Substitutions in an antibody Fv against a Chitinophaga AraC-family regulator

The target was an AraC-family transcriptional regulator from Chitinophaga, possibly a single domain of it. The site was a largely helical surface with a few loop residues.

Target sequence: MPVKKTSQDTIRSVGAYIAAHPERRFTIVELSLHFHIRTTALKAAFKAEFGVTIHQYHLQVSMQKARQHLEAGQQVKETALQFGYRHIGNFSRAFKKVHNTPPEAHKQ

Starting Fv: VH: EVKLVESEGGLVQPGSSMKFSCTASGFTFSIYWMAWVRQVPGKGLEWVANINPDSSSIDYLDSLKSRFIISRDNAKNILYLQMSSLKSEDTATYYCARRWFVILLDYWGQGTTLTVSS VL: DIVMTQSQKFMSTSVGDRVSVTCKASQNDLKYLAWYQQKPGQSPKALIYSADVRDSGVPDRFTGSGSGTDFTLTINNVQSEDLAYFCQQFSSRKLTFGGGTKLEIK

Computed backbone of the complex, before any changes:
């Protein structure tokens, strides 16, 4: 499949797609195939537009949504599984990296 | 608790230089984009500059890029704004803000006032 | 660069009213838009991100909506402390604010 020329509109669509699916784990290859952009071009254009890597972007989007679930009363363990973390400790470290507080501090 | 505290403002003459610092606490400073935003009296908010976590990407309002330098010290959790060749139109309250990467400036300092007049 | 236009600089209203603050982007936006509130003598405070998502602790009387180029912050049950509202967008790592809308509470 020919590599499409990357435009600002296309790369902003990648960002919107990730943000619309905060619980879903994406690989660079999956996004490359979905948007018809070579992986190298995708990484470069995404960093140029957003100033962060795709992984950093996803981490912040997902942990913001996770916080909202916890504030709505969802259990920490359930939230971790929903966001693709098999181990609650890994979820807690990711959450604390973004929010500088443990997930338990946001439960009702 | 997230805190952003700007250094003391001042009154300076046109052509002078000034450096603001912003001390951050309550979060992992080294993973966030940081920004400076100013508010000119009688006008709204104006983005001045931002800087990514490792200082490899720095952006300025085009009209300021020759005179303003944003920098950061991740070991000390301090954001800086070096301003040179100051003009009367640089008179404003300057805010340090944490950028929630591309979505939001989610925490703001209390602001510090620069006055440039003879 | 994106130009953000808040066409109404001032809006007269009363406590308890419903008002809509509008923001128009010069080019299509994929919900990369935020809203801020500024009270007298205070720094701005984040309200809404991604066009329609309330930040943590923001009352549900604030509702963001819109897409494309036209965005709205709806404020229900206006309070005496409500004052100025700014929209903000980004493009290519840079941020742009609207000119702001000030509520004049009567």
């Amino acid at each position: 499949m020919p590599v499409k020329k990357t435009s600002q509109d296309t790369i902003r669509s990648v960002g919107a797609y990730i943000a619309a699916h905060p619980e879903r784990r994406f690989t660079i290859v999956e996004l490359s195939l979905h948007f018809h952009i070579r992986t190298t071009a995708l990484k470069a254009a995404f960093k140029a537009e957003f100033g962060v890597t795709i992984h950093q972007y996803h981490l912040q989007v997902s942990m913001q949504k996770a916080r909202q679930h916890l504030e709505a009363g969802q259990q920490v363990k359930e939230t971790a599984l929903q966001f693709g973390y098999r181990h609650i400790g890994n979820f807690s470290r990711a959450f604390k990296k973004v929010h500088n507080t443990p997930p338990e501090a946001h439960k009702q | 608790e997230v805190k952003l505290v700007e250094s003391e403002g001042g009154l300076v003459q046109p052509g002078s230089s000034m450096k603001f610092s912003c001390t951050a606490s309550g979060f992992t400073f080294s993973i966030y984009w940081m920004a400076w935003v100013r508010q000119v009296p009688g006008k709204g908010l104006e983005w001045v500059a931002n800087i990514n976590p490792d200082s490899s990407s720095i952006d300025y309002l085009d009209s300021l890029k020759s005179r303003f330098i944003i920098s950061r010290d991740n070991a000390k959790n301090i954001l800086y704004l070096q301003m040179s060749s100051l003009k009367s139109e640089d008179t404003a309250t300057y805010y340090c803000a944490r950028r929630w990467f591309v979505i939001l400036l989610d925490y703001w300092g209390q602001g510090t006032t620069l006055t440039v007049s003879s | 660069d994106i130009v953000m236009t808040q066409s109404q600089k001032f809006m007269s209203t009363s406590v308890g009213d419903r008002v809509s603050v509008t923001c128009k982007a010069s080019q299509n936006d994929l919900k990369y838009l935020a809203w801020y509130q500024q009270k007298p003598g205070q720094s701005p405070k984040a309200l809404i991100y991604s066009a329609d998502v309330r930040d943590s602790g923001v009352p549900d009387r604030f509702t963001g909506s819109g897409s494309g180029t036209d965005f709205t912050l709806t404020i229900n049950n206006v309070q005496s402390e409500d004052l100025a509202y700014f929209c903000q967008q980004f493009s290519s790592r840079k941020l742009t604010f609207g000119g702001g809308t000030k509520l004049e509470i009567k």

All structures and effects on binding were computational predictions, and none was measured. Binder residues carry H: or L: for the heavy or light chain, and target residues have no prefix. Numbering is sequential along each chain.

The first variant was H:Phe101His + L:Arg54Lys + L:Arg93Asp. H:Phe101 had rested against Val52, Tyr57, Gln60 and Val61, L:Arg54 had grazed Gln68, and L:Arg93 had hydrogen-bonded to the Ala48 and Glu49 backbone. Predicted recognition was far poorer than in the starting design, which remained the baseline. No reliable pose emerged, and the loss could not be assigned to one substitution.

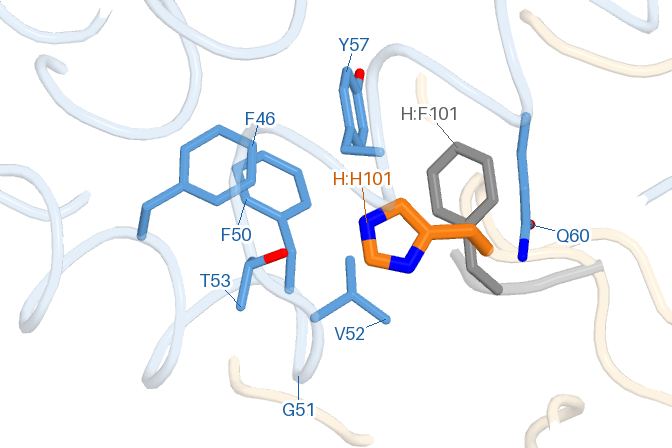
H:Phe101His is overlaid on the baseline pose near Val52, Tyr57 and Gln60, with the old side chain gray, the new one orange and target residues blue. Here and below, any dashes link polar atoms that lie close in one sampled model; only those that persist from model to model count as bonds in the text.

H:Tyr32Asn + L:Tyr32Leu + L:Ser92Gly replaced residues that had hydrogen-bonded, respectively, to the Val98 backbone, the Arg12 and Ala16 backbone, and Glu49. With these substitutions, affinity was expected to fall steeply. The complex could not be modelled with confidence, perhaps because several polar anchors went at once.

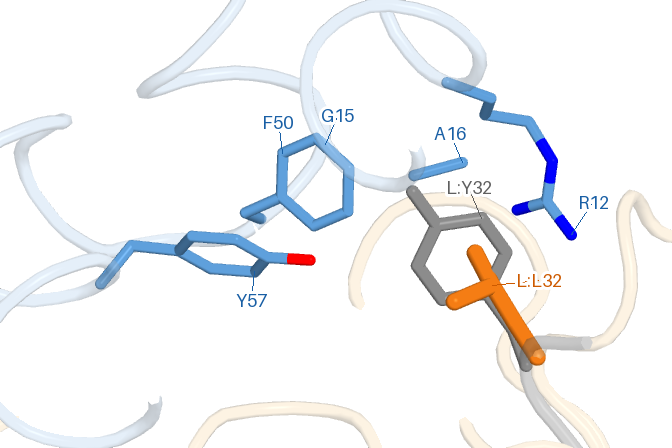
L:Tyr32Leu is overlaid on the baseline pose near Arg12, Ala16 and Phe50.

H:Ser57Ile changed a CDR-H2 serine that had no lasting target contact. For predicted binding it was beneficial, and it joined the baseline. The isoleucine brushed Lys47 and Gly51, suggesting that a larger nonpolar side chain could cover surface beyond the reach of serine.

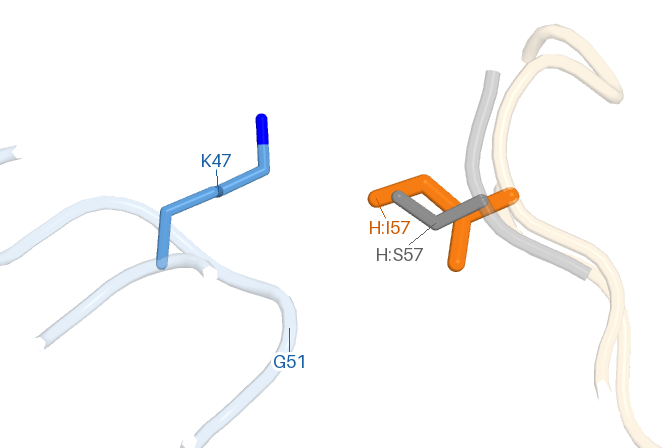
H:Ser57Ile is shown with Lys47 and Gly51.

H:Ile31Asn replaced a CDR-H1 residue that had lightly touched Lys97. Modelled engagement intensified, and the substitution was carried forward. The asparagine made no persistent contact, so contacts did not explain the gain, although a polar residue may suit an exposed position better.

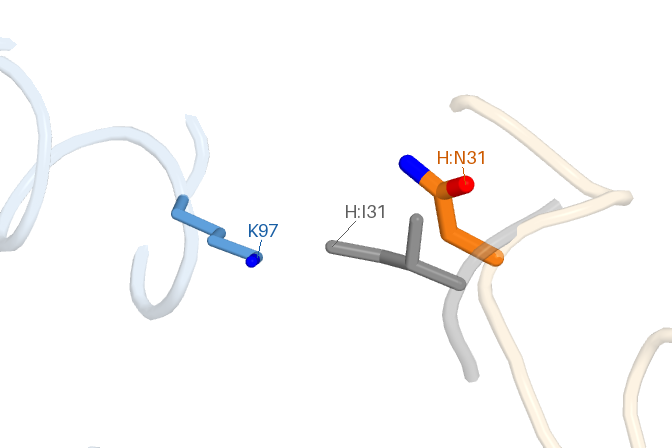
H:Ile31Asn is shown with Lys97.

L:Ser92Arg altered a CDR-L3 serine that by then hydrogen-bonded to Gln8 and Glu49. Predicted recognition was poorer than in the baseline. Arginine lay against Gln8 and still bonded to it, but held Glu49 only through its own backbone. Bonds from H:Tyr32 to Asn100 and L:Tyr49 to Gln64 also went, despite added packing elsewhere. The short hydroxyl probably fitted Glu49 better than a long cation did.

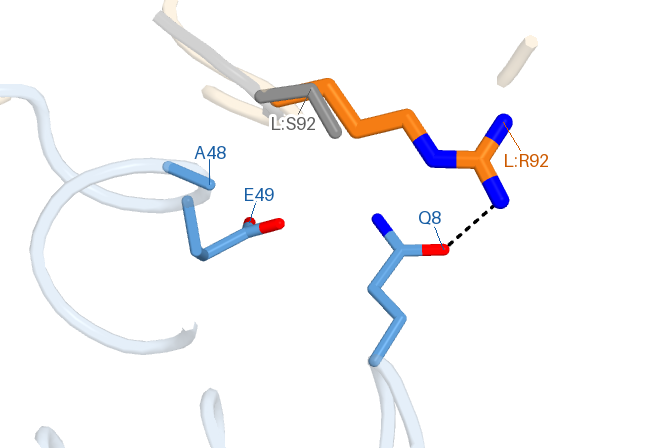
L:Ser92Arg is shown with Gln8, Ala48 and Glu49.

L:Arg93Gln changed the neighboring residue, which had bonded to the Ala48 and Glu49 backbone and covered Gly51. With glutamine there, affinity was expected to drop sharply. Similar local contacts survived, while L:Tyr49 lost its bond to Gln64, which hardly accounted for so large an effect. Arginine's charge may have suited the backbone carbonyls at this helix end.

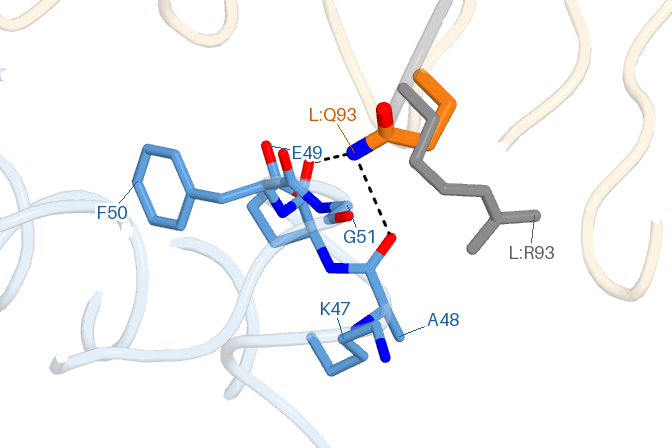
L:Arg93Gln is shown with the stretch from Lys47 to Gly51.

L:Tyr32Ile + L:Tyr49Phe + L:Ser56Asn came next. L:Tyr32 had bonded to the Arg12 and Ala16 backbone, framework residue L:Tyr49 had bonded to Gln64, and L:Ser56 had skimmed Arg67 and Glu71. For computed binding, the combination was very harmful. It gave no dependable pose, and the removal of both tyrosine hydroxyls was one plausible cause.

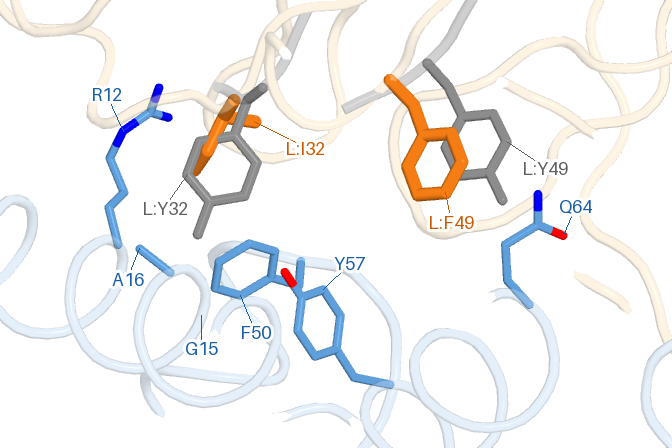
L:Tyr32Ile and L:Tyr49Phe are shown with Arg12, Ala16, Phe50 and Gln64.

L:Asp29Lys reversed the charge of a CDR-L1 residue that had held Arg12 by a salt bridge and a backbone hydrogen bond. Modelled engagement waned. Lysine put a positive charge beside Arg12, and repulsion probably outweighed new bonds from H:Thr28 to Asn100 and L:Ser56 to Arg67. H:Tyr32 also lost its bond to Asn100.

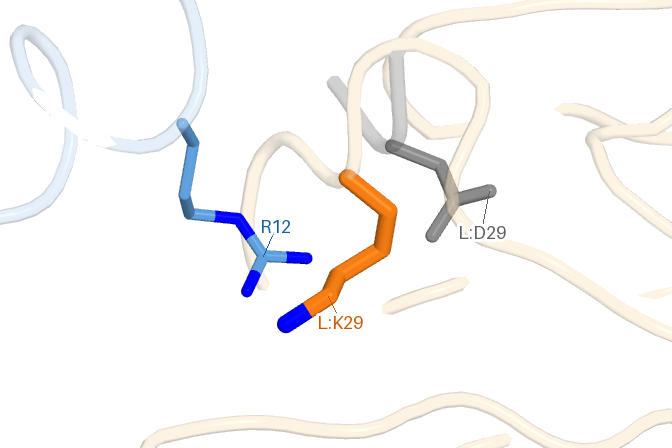
L:Asp29Lys is shown with Arg12.

H:Tyr32Met + H:Val102Ile + L:Ser92Glu replaced residues that had contacted Asn100, Tyr57, and Gln8 with Glu49, respectively. Predicted recognition was much poorer than in the baseline. Glutamate might have repelled Glu49, but without a trustworthy structure or separate variants the cause stayed open.

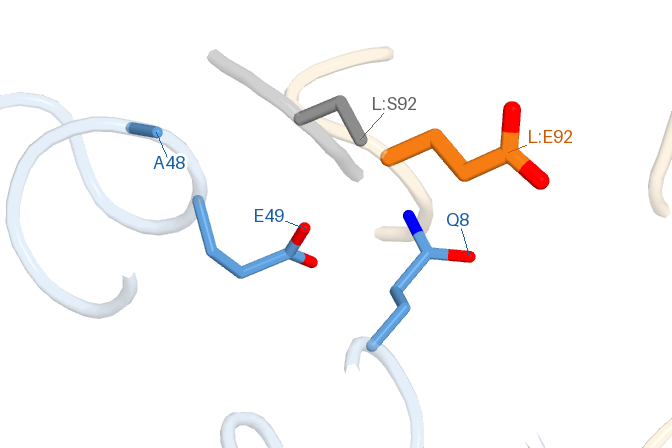
L:Ser92Glu is shown with Gln8, Ala48 and Glu49.

L:Arg93His again replaced the arginine lying along Ala48, Glu49 and Gly51. With histidine there, affinity was expected to fall. The bonds to the target backbone remained, but this residue's packing against Gly51 was lost, as were some contacts elsewhere with Gln60, Gln64 and Asn100. Like glutamine, histidine may have lacked the necessary reach or charge.

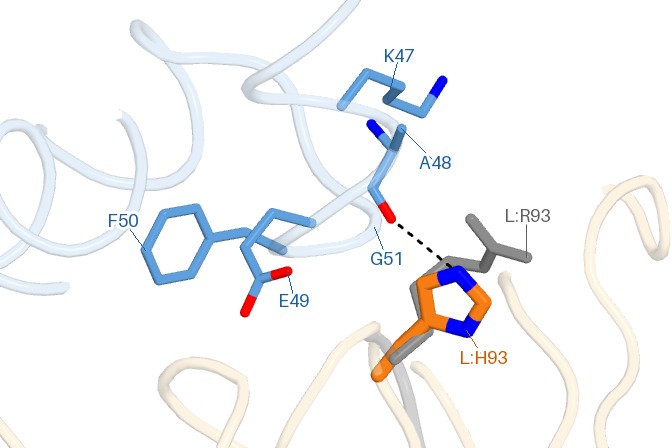
L:Arg93His is shown with Ala48, Glu49 and Gly51.

L:Ser91Tyr enlarged a CDR-L3 residue that had hydrogen-bonded to Gln8. For predicted binding it was essentially inconsequential, and serine stayed. Tyrosine kept the bond and leaned on Gln8 and Arg12, so the position apparently had room for bulk without rewarding it.

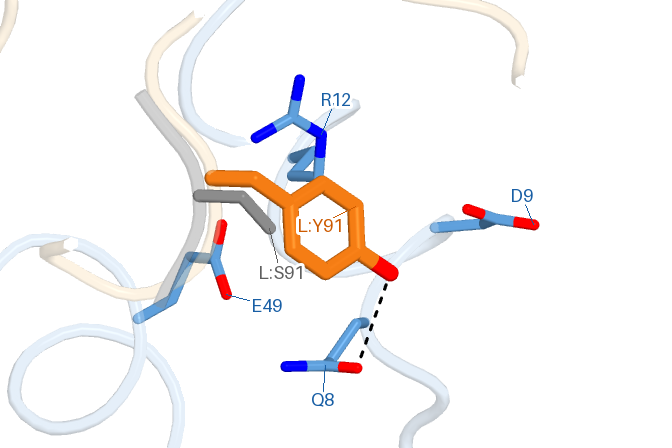
L:Ser91Tyr is shown with Gln8, Asp9, Arg12 and Glu49.

L:Tyr32Gln removed the CDR-L1 ring that had sat against Arg12 and Phe50 while its hydroxyl bonded to the Arg12 and Ala16 backbone. Computed engagement weakened. Glutamine bonded to Tyr57 instead, seemingly a poor exchange for those contacts.

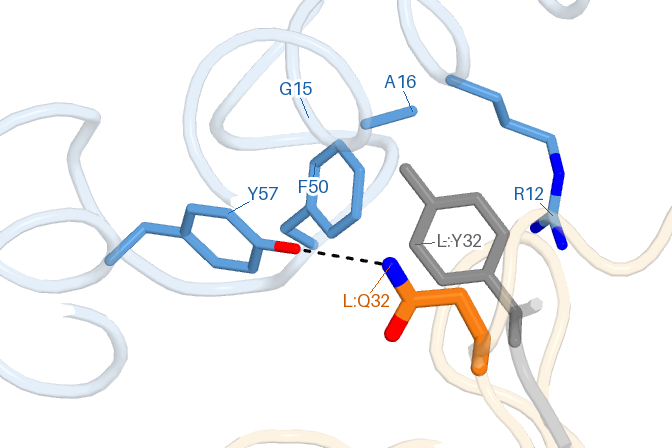
L:Tyr32Gln is shown with Arg12, Ala16, Phe50 and Tyr57.

L:Asp29Ile put a nonpolar residue in place of the aspartate paired with Arg12. Predicted recognition improved, and this variant became the baseline. Isoleucine only grazed Arg12, so contacts did not explain the gain. Exposed salt bridges often contribute little after desolvation, and lysine's earlier penalty probably came from its positive charge.

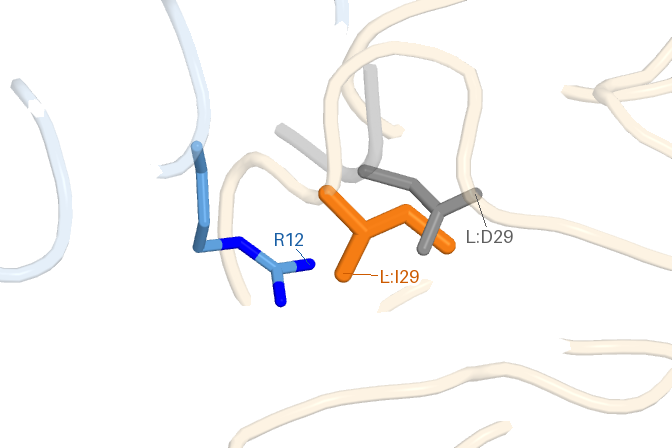
L:Asp29Ile is shown with Arg12.

L:Tyr32Phe removed only the hydroxyl that had bonded to the Arg12 and Ala16 backbone. Without it, affinity was expected to decline. The ring packed against Arg12, Gly15 and Phe50 but made no hydrogen bonds, suggesting that packing alone was insufficient.

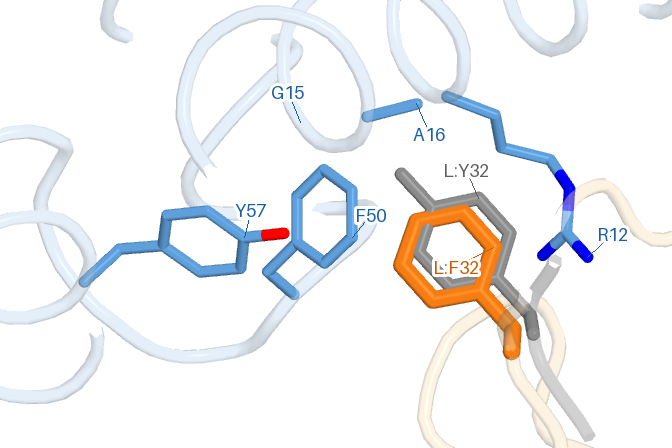
L:Tyr32Phe is shown with Arg12, Gly15, Ala16 and Phe50.

H:Phe101Trp enlarged the CDR-H3 ring, which in this baseline rested on Gln60 and Val61. For modelled binding it made little difference, and it was not kept. Tryptophan also reached Tyr57, but extra aromatic surface seemed to offer no advantage.

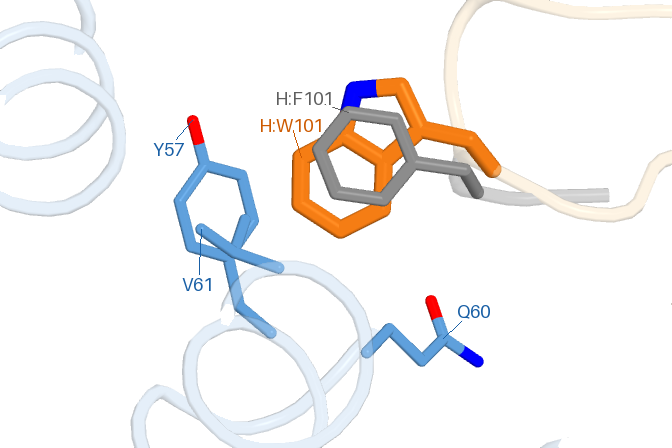
H:Phe101Trp is shown with Tyr57, Gln60 and Val61.

H:Phe101Glu exchanged the same ring on Gln60 and Val61 for an acid. Predicted engagement waned. Glutamate touched the same residues, so the cost may have come from partly burying a charge.

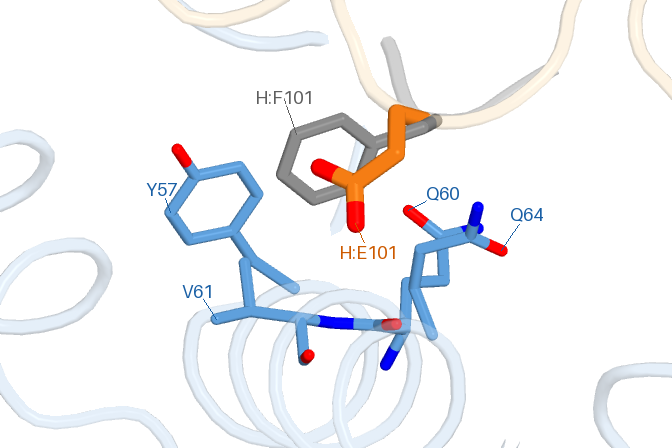
H:Phe101Glu is shown with Tyr57, Gln60, Val61 and Gln64.

H:Tyr32Asn + H:Phe101Asn + L:Val53Asn replaced a hydrogen-bond partner of Asn100, the ring on Gln60 and Val61, and a CDR-L2 residue that had brushed Gln68. Predicted recognition improved over the baseline, and all three were kept. H:Asn101 lightly touched Tyr57 and Gln60, the other two made no stable contact, and L:Tyr49 lost its bond to Gln64. These sparser contacts did not explain the gain, and no single substitution could be credited. H:Tyr32Asn was evidently tolerable here, so its earlier combination may have suffered from the light-chain changes.

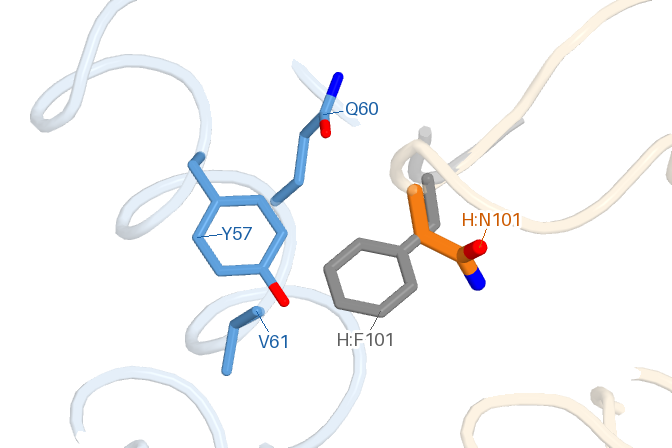
H:Phe101Asn is shown with Tyr57, Gln60 and Val61.

The best design overall was H:Ile31Asn + H:Tyr32Asn + H:Ser57Ile + H:Phe101Asn + L:Asp29Ile + L:Val53Asn. It had a confidently modelled interface and was predicted to bind far better than the start.

Final Fv: VH: EVKLVESEGGLVQPGSSMKFSCTASGFTFSNNWMAWVRQVPGKGLEWVANINPDSSIIDYLDSLKSRFIISRDNAKNILYLQMSSLKSEDTATYYCARRWNVILLDYWGQGTTLTVSS VL: DIVMTQSQKFMSTSVGDRVSVTCKASQNILKYLAWYQQKPGQSPKALIYSADNRDSGVPDRFTGSGSGTDFTLTINNVQSEDLAYFCQQFSSRKLTFGGGTKLEIK

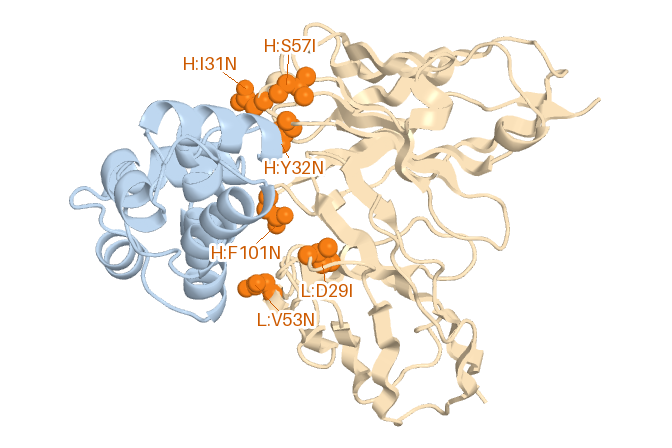
The final complex is shown with the target pale blue, the binder pale orange and side chains differing from the start as orange spheres.

Against this target, the predictions favored a light-chain core: tyrosine at L:32, with its ring on Arg12 and Phe50 and its hydroxyl on the helix backbone; serine at L:92, bonding to Gln8 and Glu49; and arginine at L:93, along Ala48 to Gly51. H:Trp33 on Gly51 and Val52, H:Trp100 on Gln64 and Val98, H:Val102 on Phe50 and Tyr57, L:Tyr49 on Gln64 and L:Phe90 on Phe50 supplied further contact, though none was varied alone.

Around that core, the predictions preferred isoleucine at H:57 and L:29 and asparagine at H:31. They tolerated tyrosine at L:91, and at H:101 either phenylalanine, tryptophan or, alongside H:Asn32 and L:Asn53, asparagine. They disfavored a positive charge at L:29, an acid at H:101, arginine at L:92, and every tested replacement of L:Tyr32 or L:Arg93.